# Designing a nanobody against ribosome-binding factor A

The target is ribosome-binding factor A from Cytophagales.

Target sequence: MTQSKRQIKFGKQIQKDLSEIFQKDPRHFFGNSLVTVTGVEMSPDLSFAKTYLSVFPIKDAEEVFYRLDDRKSEVRKLLGNKIGKQVRIIPELAFFHDDTEERASHMDRLIDSLDIPPAEENDEDE

Starting nanobody, numbered sequentially: QVQLQESGGGLVQAGGSLRLSCAASGSLRYSYMAGWYRQAPGKQREFVAISINDATYYAGSVKGRFTISRDNAKNTVYLQMNSLEPEDTAVYYCNVRDWRGEYWGQGTQVTVSA

The two are predicted to dock like this:
């Protein structure tokens, strides 16, 4: 699925806002792991956001996603506090592992990758 | 790995209803996106509906007629299809994406006769 300009712009805003939220208390959200929000892809109606995270060390990824799942309502509430006056609805959040650094060693292209998620469910009718 | 099994497809007359089910098994333990896609003969697979937490999104061609829902206790995703039209004839596929990756079912045939 090709994302519209509005989806892309809002996704970048959400990425920035989530990064700021996480940076205020990274141990709470991630434990001792280093985690980066590497991308956000919005639905066309902006009602949900696919949020991609890289995790170091990569062996800790499962624990990180478990902690985030337990805290997903808190993260969305904090996001709502930051953007609630700017939007009609606060998007639902889903968190996905981005292992792009591992795949990048296989020559894959990092467009970012708004174009990398499987198109059949995520970006275009081109 | 997560395994998905669709059921509930079949033959129905135009104007009728069907409810598709997608049971997930295996190691699906975290929040996930769930959705339905369909593919008619000779066409590309197309998006139908997605559910994530409390949000849903529908393709324009099915909005108002189809409803996605899920029962997390049973790891089951549903697609209620009302006011079916011959153009809805397709193989319907369940799709789940969790933090590790993306999973597809084998599909269930829906045929809507005039």
């Amino acid at each position: 699925m090709t994302q519209s300009k509005r989806q892309i712009k809002f996704g970048k805003q959400i990425q920035k806002d989530l990064s700021e939220i996480f940076q205020k208390d990274p141990r709470h959200f991630f434990g001792n792991s280093l985690v980066t929000v590497t991308g956000v892809e919005m639905s066309p109606d902006l009602s949900f956001a696919k949020t991609y995270l890289s995790v170091f060390p990569i062996k800790d990824a499962e624990e990180v996603f478990y902690r985030l799942d337990d805290r997903k309502s808190e993260v969305r509430k904090l996001l709502g506090n930051k953007i609630g006056k700017q939007v009609r609805i606060i998007p639902e959040l889903a968190f996905f592992h981005d292992d792009t650094e591992e795949r990048a060693s296989h020559m894959d292209r990092l467009i970012d990758s708004l174009d990398i998620p499987p198109a059949e469910e995520n970006d275009e009718d081109e | 790995q997560v395994q998905l099994q669709e059921s509930g497809g079949g033959l129905v007359q135009a104007g009728g209803s069907l409810r598709l089910s997608c049971a997930a098994s295996g190691s699906l333990r975290y929040s996930y996106m769930a959705g339905w896609y369909r593919q008619a003969p000779g066409k590309q697979r197309e998006f139908v509906a997605i559910s994530i937490n409390d949000a849903t999104y529908y393709a324009g061609s099915v909005k108002g007629r189809f409803t996605i829902s899920r029962d997390n206790a049973k790891n089951t995703v549903y697609l209620q299809m009302n006011s079916l039209e011959p153009e809805d004839t397709a193989v319907y596929y369940c799709n789940v994406r969790d933090w590790r990756g993306e999973y597809w079912g084998q599909g269930t045939q829906v045929t809507v006769s005039a």

Every structure and change in binding here comes from computation, not experiment.

## Variant 1

Is Y32Q+Y57K+R97E+W99Y neutral for binding?

Result: No, it is predicted to be highly beneficial, and becomes the baseline. Binder Arg97 sits against the like-charged target Lys50, whereas Glu97 forms a salt bridge with it. Binder Lys57 pairs with target Asp45, Gln32 hydrogen-bonds to the backbone of target Phe95, and Tyr99 covers less surface than tryptophan. The pose shifts, bringing binder Arg29 to target Asp69 and Asp70. Better charge matching plausibly contributes, though no mutation is tested alone.

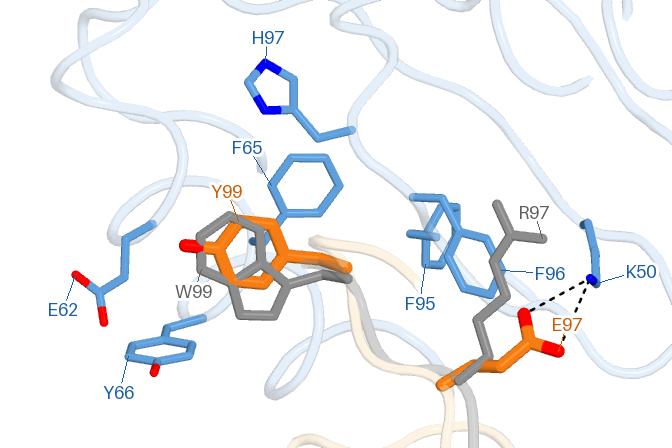
W99Y+R97E near target Lys50, Phe65 and Phe96, with old side chains gray, new ones orange and target residues blue. Only one of the repeated predictions is pictured each time, with dashes for its possible hydrogen bonds; the discussion ignores those that don't recur across predictions.

## Variant 2

Could Y30L+M33Y+N53M+Y99S weaken the interaction?

Result: Yes, it is expected to weaken it greatly. No reliable pose emerges. Serine may be too small to replace the binder's ring against target Phe65, and methionine cannot reproduce asparagine's hydrogen bonds to target Lys72 and Glu92.

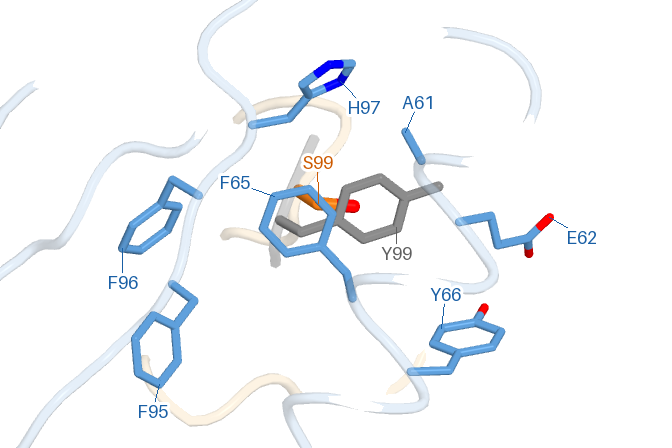
Y99S near target Glu62 and Phe65, overlaid on the baseline pose.

## Variant 3

Imagine the baseline with only N53G+G101S. How would its affinity compare?

Result: Predicted affinity is much lower. Glycine removes the side chain that bonds to target Lys72, Glu92 and Leu93, while binder Gly101 has no stable contact to lose. The variant cannot be placed confidently, so the cause stays open.

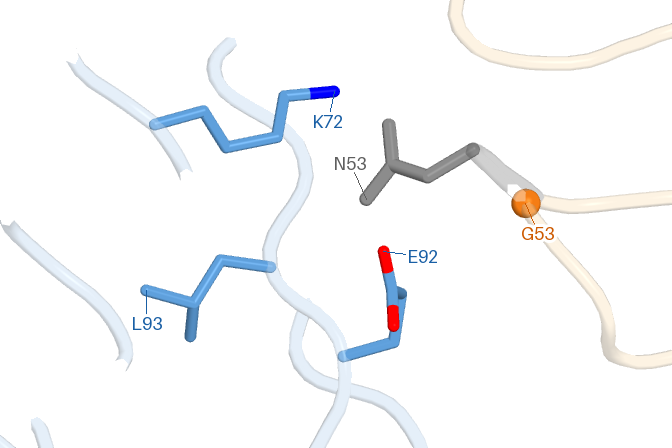
N53G beside target Lys72, Glu92 and Leu93.

## Variant 4

Does Q32Y+N53S lose or gain affinity?

Result: It loses heavily in the prediction, with no dependable pose. Both mutations remove binder amides that hydrogen-bond to the target backbone, at Phe95 and Leu93. Tyrosine may be too bulky to substitute, and serine too short.

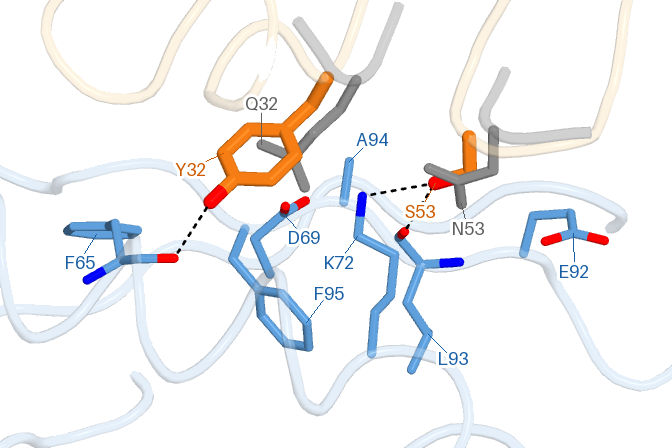
Q32Y+N53S near target Lys72, Leu93 and Phe95.

## Variant 5

How does Y30G+M33I+N53G+T56A alter the interaction?

Result: The modelled interaction is enhanced, making this the baseline. The binder gives up most of Tyr30's packing and Asn53's hydrogen bonds, Ile33 stays on target Ala94 and Phe96, and position 56 remains uninvolved. Meanwhile binder Gln32 gains target Asp69 and Phe96, and Ile50 regains target Phe48. Smaller side chains may let their neighbors settle in, and Asn53 is evidently dispensable in this combination.

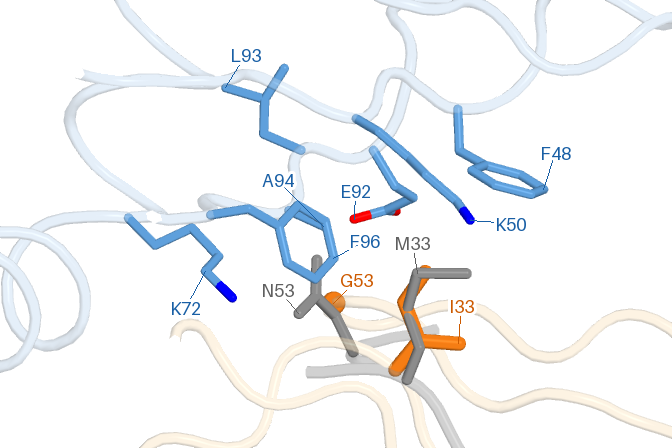
M33I+N53G near target Glu92, Ala94 and Phe96.

## Variant 6

Does A55T+Y99N improve recognition of the target?

Result: No, predicted recognition worsens sharply, and the pose is uncertain. Asparagine lacks the ring that binder Tyr99 lays against target Glu62 and Phe65, while threonine may crowd alanine's spot beside target Glu92.

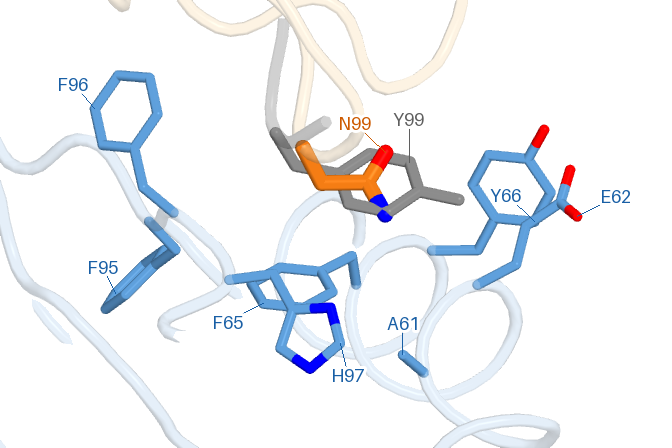
Y99N near target Glu62, Phe65 and His97.

## Variant 7

Is G53E+D54L+K57G+E97S a neutral change?

Result: No, it is computed to be very detrimental. Without a trustworthy structure, we can only infer why. The binder loses the side chains that engage target Lys50 and Ser47, and its new Glu53 could repel target Glu92.

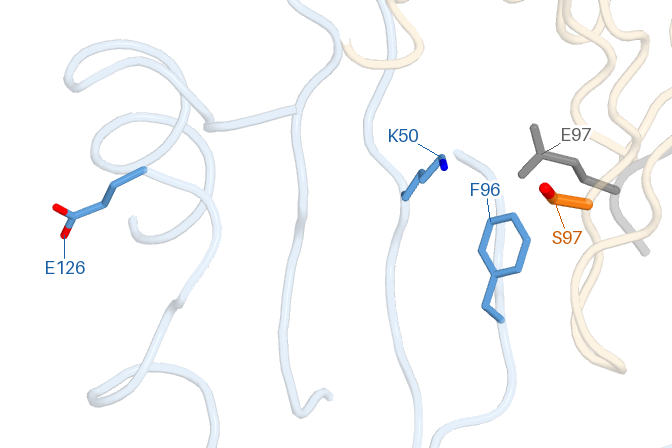
E97S near target Lys50 and Phe96.

## Variant 8

Could R29S+G30A+E97V+Y99H weaken binding?

Result: Yes, a large loss is predicted. The binding mode is unresolved, but serine and valine cannot maintain the salt bridges from binder Arg29 and Glu97 to target Asp70 and Lys50.

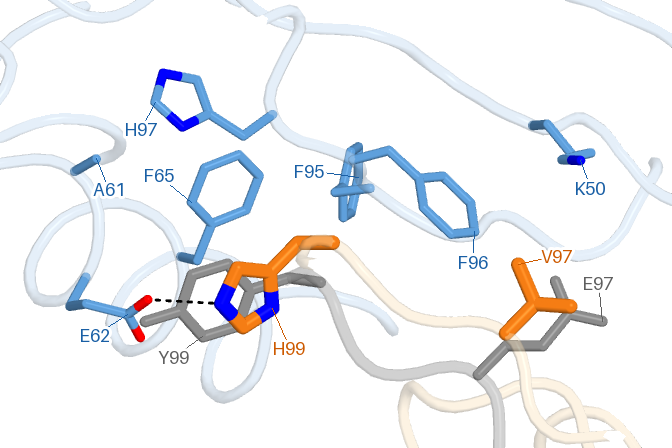
Y99H+E97V near target Lys50, Phe65 and Phe96.

## Variant 9

Suppose the binder differs from the baseline only by R29V+Q32M+G53N+D54K. How does its affinity compare?

Result: Expected affinity is far lower. Binder Val29 lies against the target helix but forfeits the salt bridge to Asp70 there. Binder Met32 loses glutamine's bonds to target Asp69, Lys72 and Phe95, and position 54 lets go of target Glu92. Binder Asn53 recovers its hydrogen bonds, apparently without compensating.

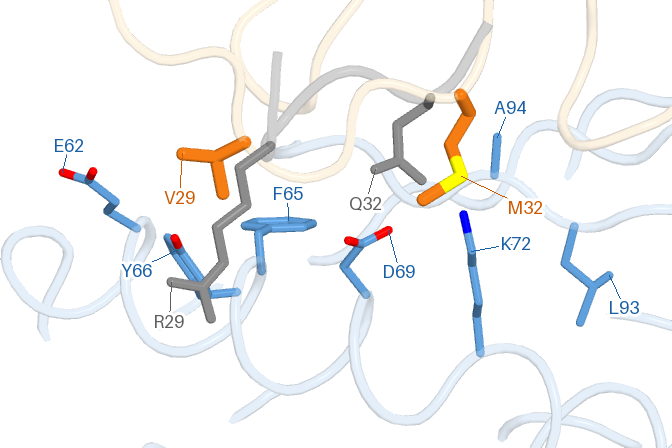
Q32M+R29V near target Tyr66, Asp69 and Lys72.

## Variant 10

Can you tell whether S31V+Y99W loses or gains affinity?

Result: It gains predicted affinity and becomes the baseline. Binder Trp99 keeps tyrosine's contacts and adds packing on target Ala61 and His97, while neighboring Arg100 forms a salt bridge to target Glu62. Binder position 31 makes no lasting contact before or after, so the larger ring is the likelier explanation, though its effect is not isolated.

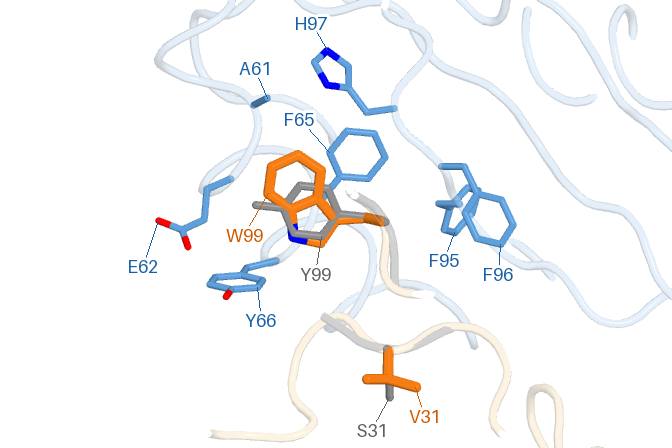
Y99W+S31V with target Ala61, Glu62, Phe65 and His97.

## Variant 11

What does R29Y+Q32F do to the interaction?

Result: The computed interaction is greatly diminished, leaving no convincing pose. Tyrosine lacks arginine's charge for target Asp70, and phenylalanine cannot supply glutamine's hydrogen bonds. Aromatic bulk seems a poor exchange for these polar contacts.

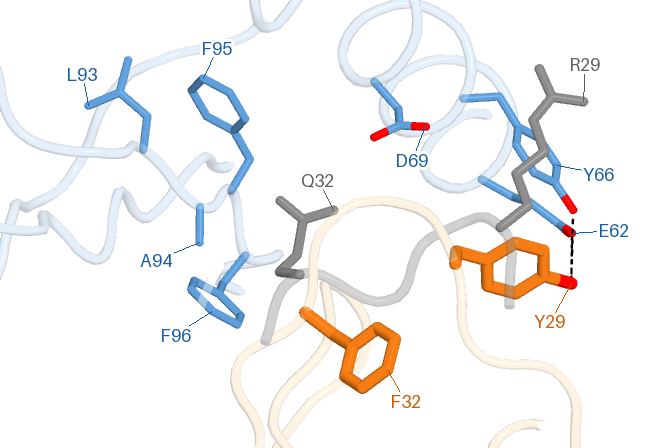
Q32F+R29Y near target Tyr66, Asp69 and Phe95.

## Variant 12

Does R29K+I50W+A55L+K57A confer better recognition?

Result: No, modelled recognition is much worse. Binder Lys29 keeps the charge yet loses the salt bridge to target Asp70, perhaps lacking arginine's reach. Binder Ala57 abandons target Asp45 and Ser47. The bulkier Trp50 and Leu55 both touch target Phe48, but the binder's CDR2 loop loses its hold on target Glu92.

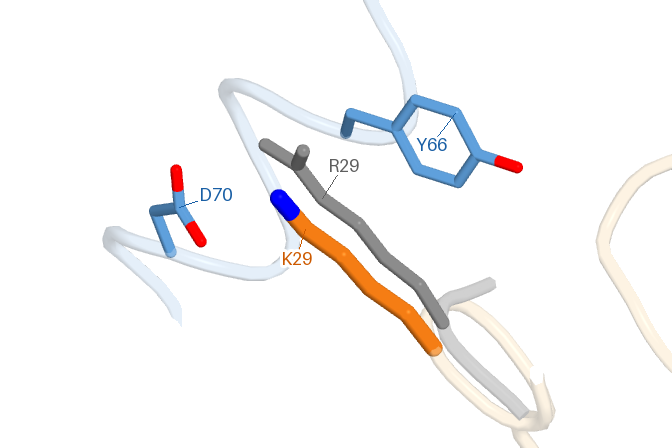
R29K beside target Tyr66 and Asp70.

## Variant 13

Is G30Y+Q32Y+A55L+E97I neutral as far as binding goes?

Result: No, it is predicted to be strongly detrimental. Its placement is unreliable, but losing both binder Gln32's hydrogen bonds and Glu97's pairing with target Lys50 is a plausible cause.

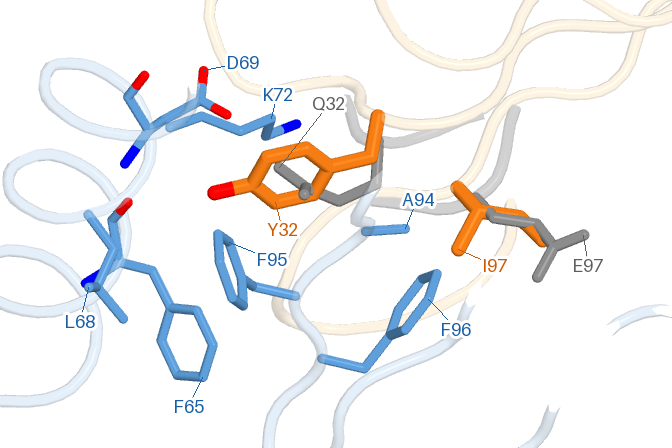
Q32Y+E97I near target Asp69, Lys72 and Phe96, overlaid on the baseline pose.

## Variant 14

Might G30Y+Q32R+I33M+G53N weaken the interaction?

Result: Yes, severe weakening is expected, with no clear pose. Three mutations restore residues that earlier baselines accommodate, which casts suspicion on binder Arg32. It may fit poorly in glutamine's place or repel target Lys72.

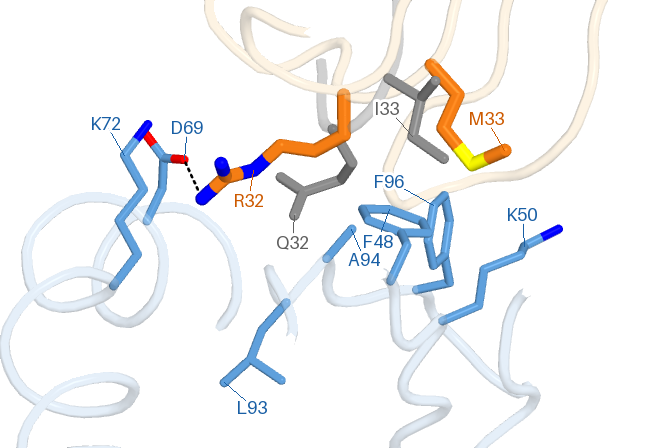
Q32R+I33M near target Asp69, Lys72 and Phe96.

## Variant 15

Picture the baseline carrying R29P+I52T+D54P+K57V. How would its affinity compare?

Result: Computed affinity is much lower. Binder Pro29 and Val57 lose the salt bridges to target Asp70 and Asp45. Binder Pro54 rests on target Glu92 without the former backbone hydrogen bond, consistent with proline's missing amide hydrogen. Binder Thr52 keeps target Phe48 but loses Glu92.

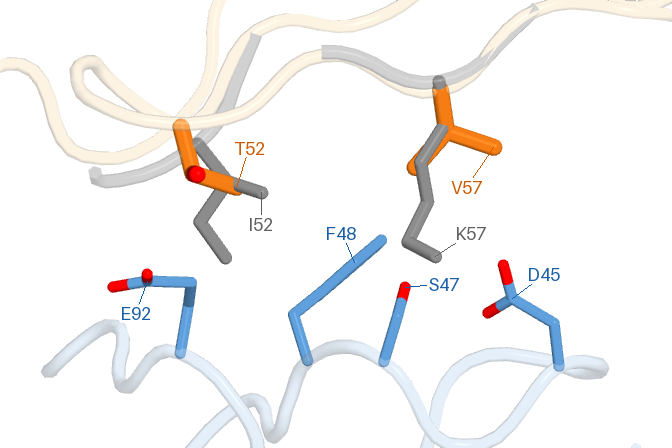
I52T+K57V near target Asp45, Phe48 and Glu92, with the baseline binder overlaid on the variant's pose.

## Variant 16

Would I33H+A55Y+E97I+D98V lose or gain affinity?

Result: It is predicted to lose a great deal, and the complex is poorly defined. Binder Ile97 cannot form a salt bridge with target Lys50, and polar histidine may suit target Ala94 and Phe96 less well than isoleucine does.

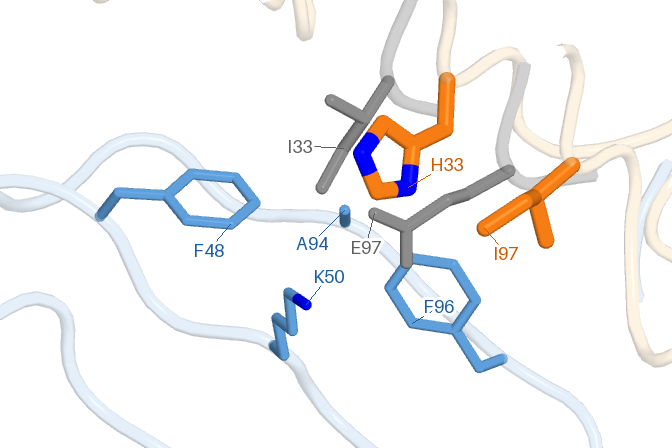
I33H+E97I near target Lys50, Ala94 and Phe96.

## What does this target want?

The best design is variant 10, which builds on variants 1 and 5 and is predicted to bind far better than the starting nanobody.

Final sequence: QVQLQESGGGLVQAGGSLRLSCAASGSLRGVQIAGWYRQAPGKQREFVAISIGDAAKYAGSVKGRFTISRDNAKNTVYLQMNSLEPEDTAVYYCNVEDWRGEYWGQGTQVTVSA

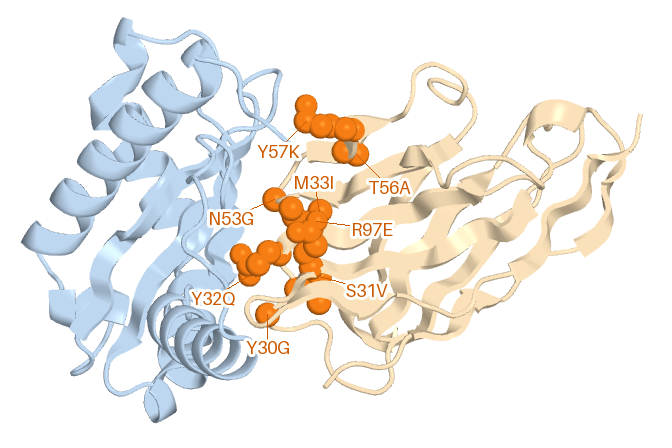
The whole final complex, with the target pale blue, the binder pale orange and side chains that differ from the start as orange spheres.

The predictions favor matched charges: binder Glu97 opposite target Lys50, and binder Arg29, Lys57 and Arg100 opposite target Asp70, Asp45 and Glu62. They also favor glutamine at binder position 32, whose amide can both donate and accept hydrogen bonds, linking the target's helix at Asp69 and Lys72 to its strand at Phe95.

For packing, they favor a large aromatic at binder position 99 against target Phe65 and His97, with a backbone hydrogen bond to the latter. Binder Ile33, Ile50 and Ile52 cover the hydrophobic strand residues Phe48, Ala94 and Phe96 of the target, and small residues suffice at binder positions 30, 53 and 55.

The predictions disfavor combinations that remove the salt bridges, replace binder Gln32, enlarge Ala55 or shrink position 99 below tyrosine. Because every variant changes several residues, each single-position preference remains an inference.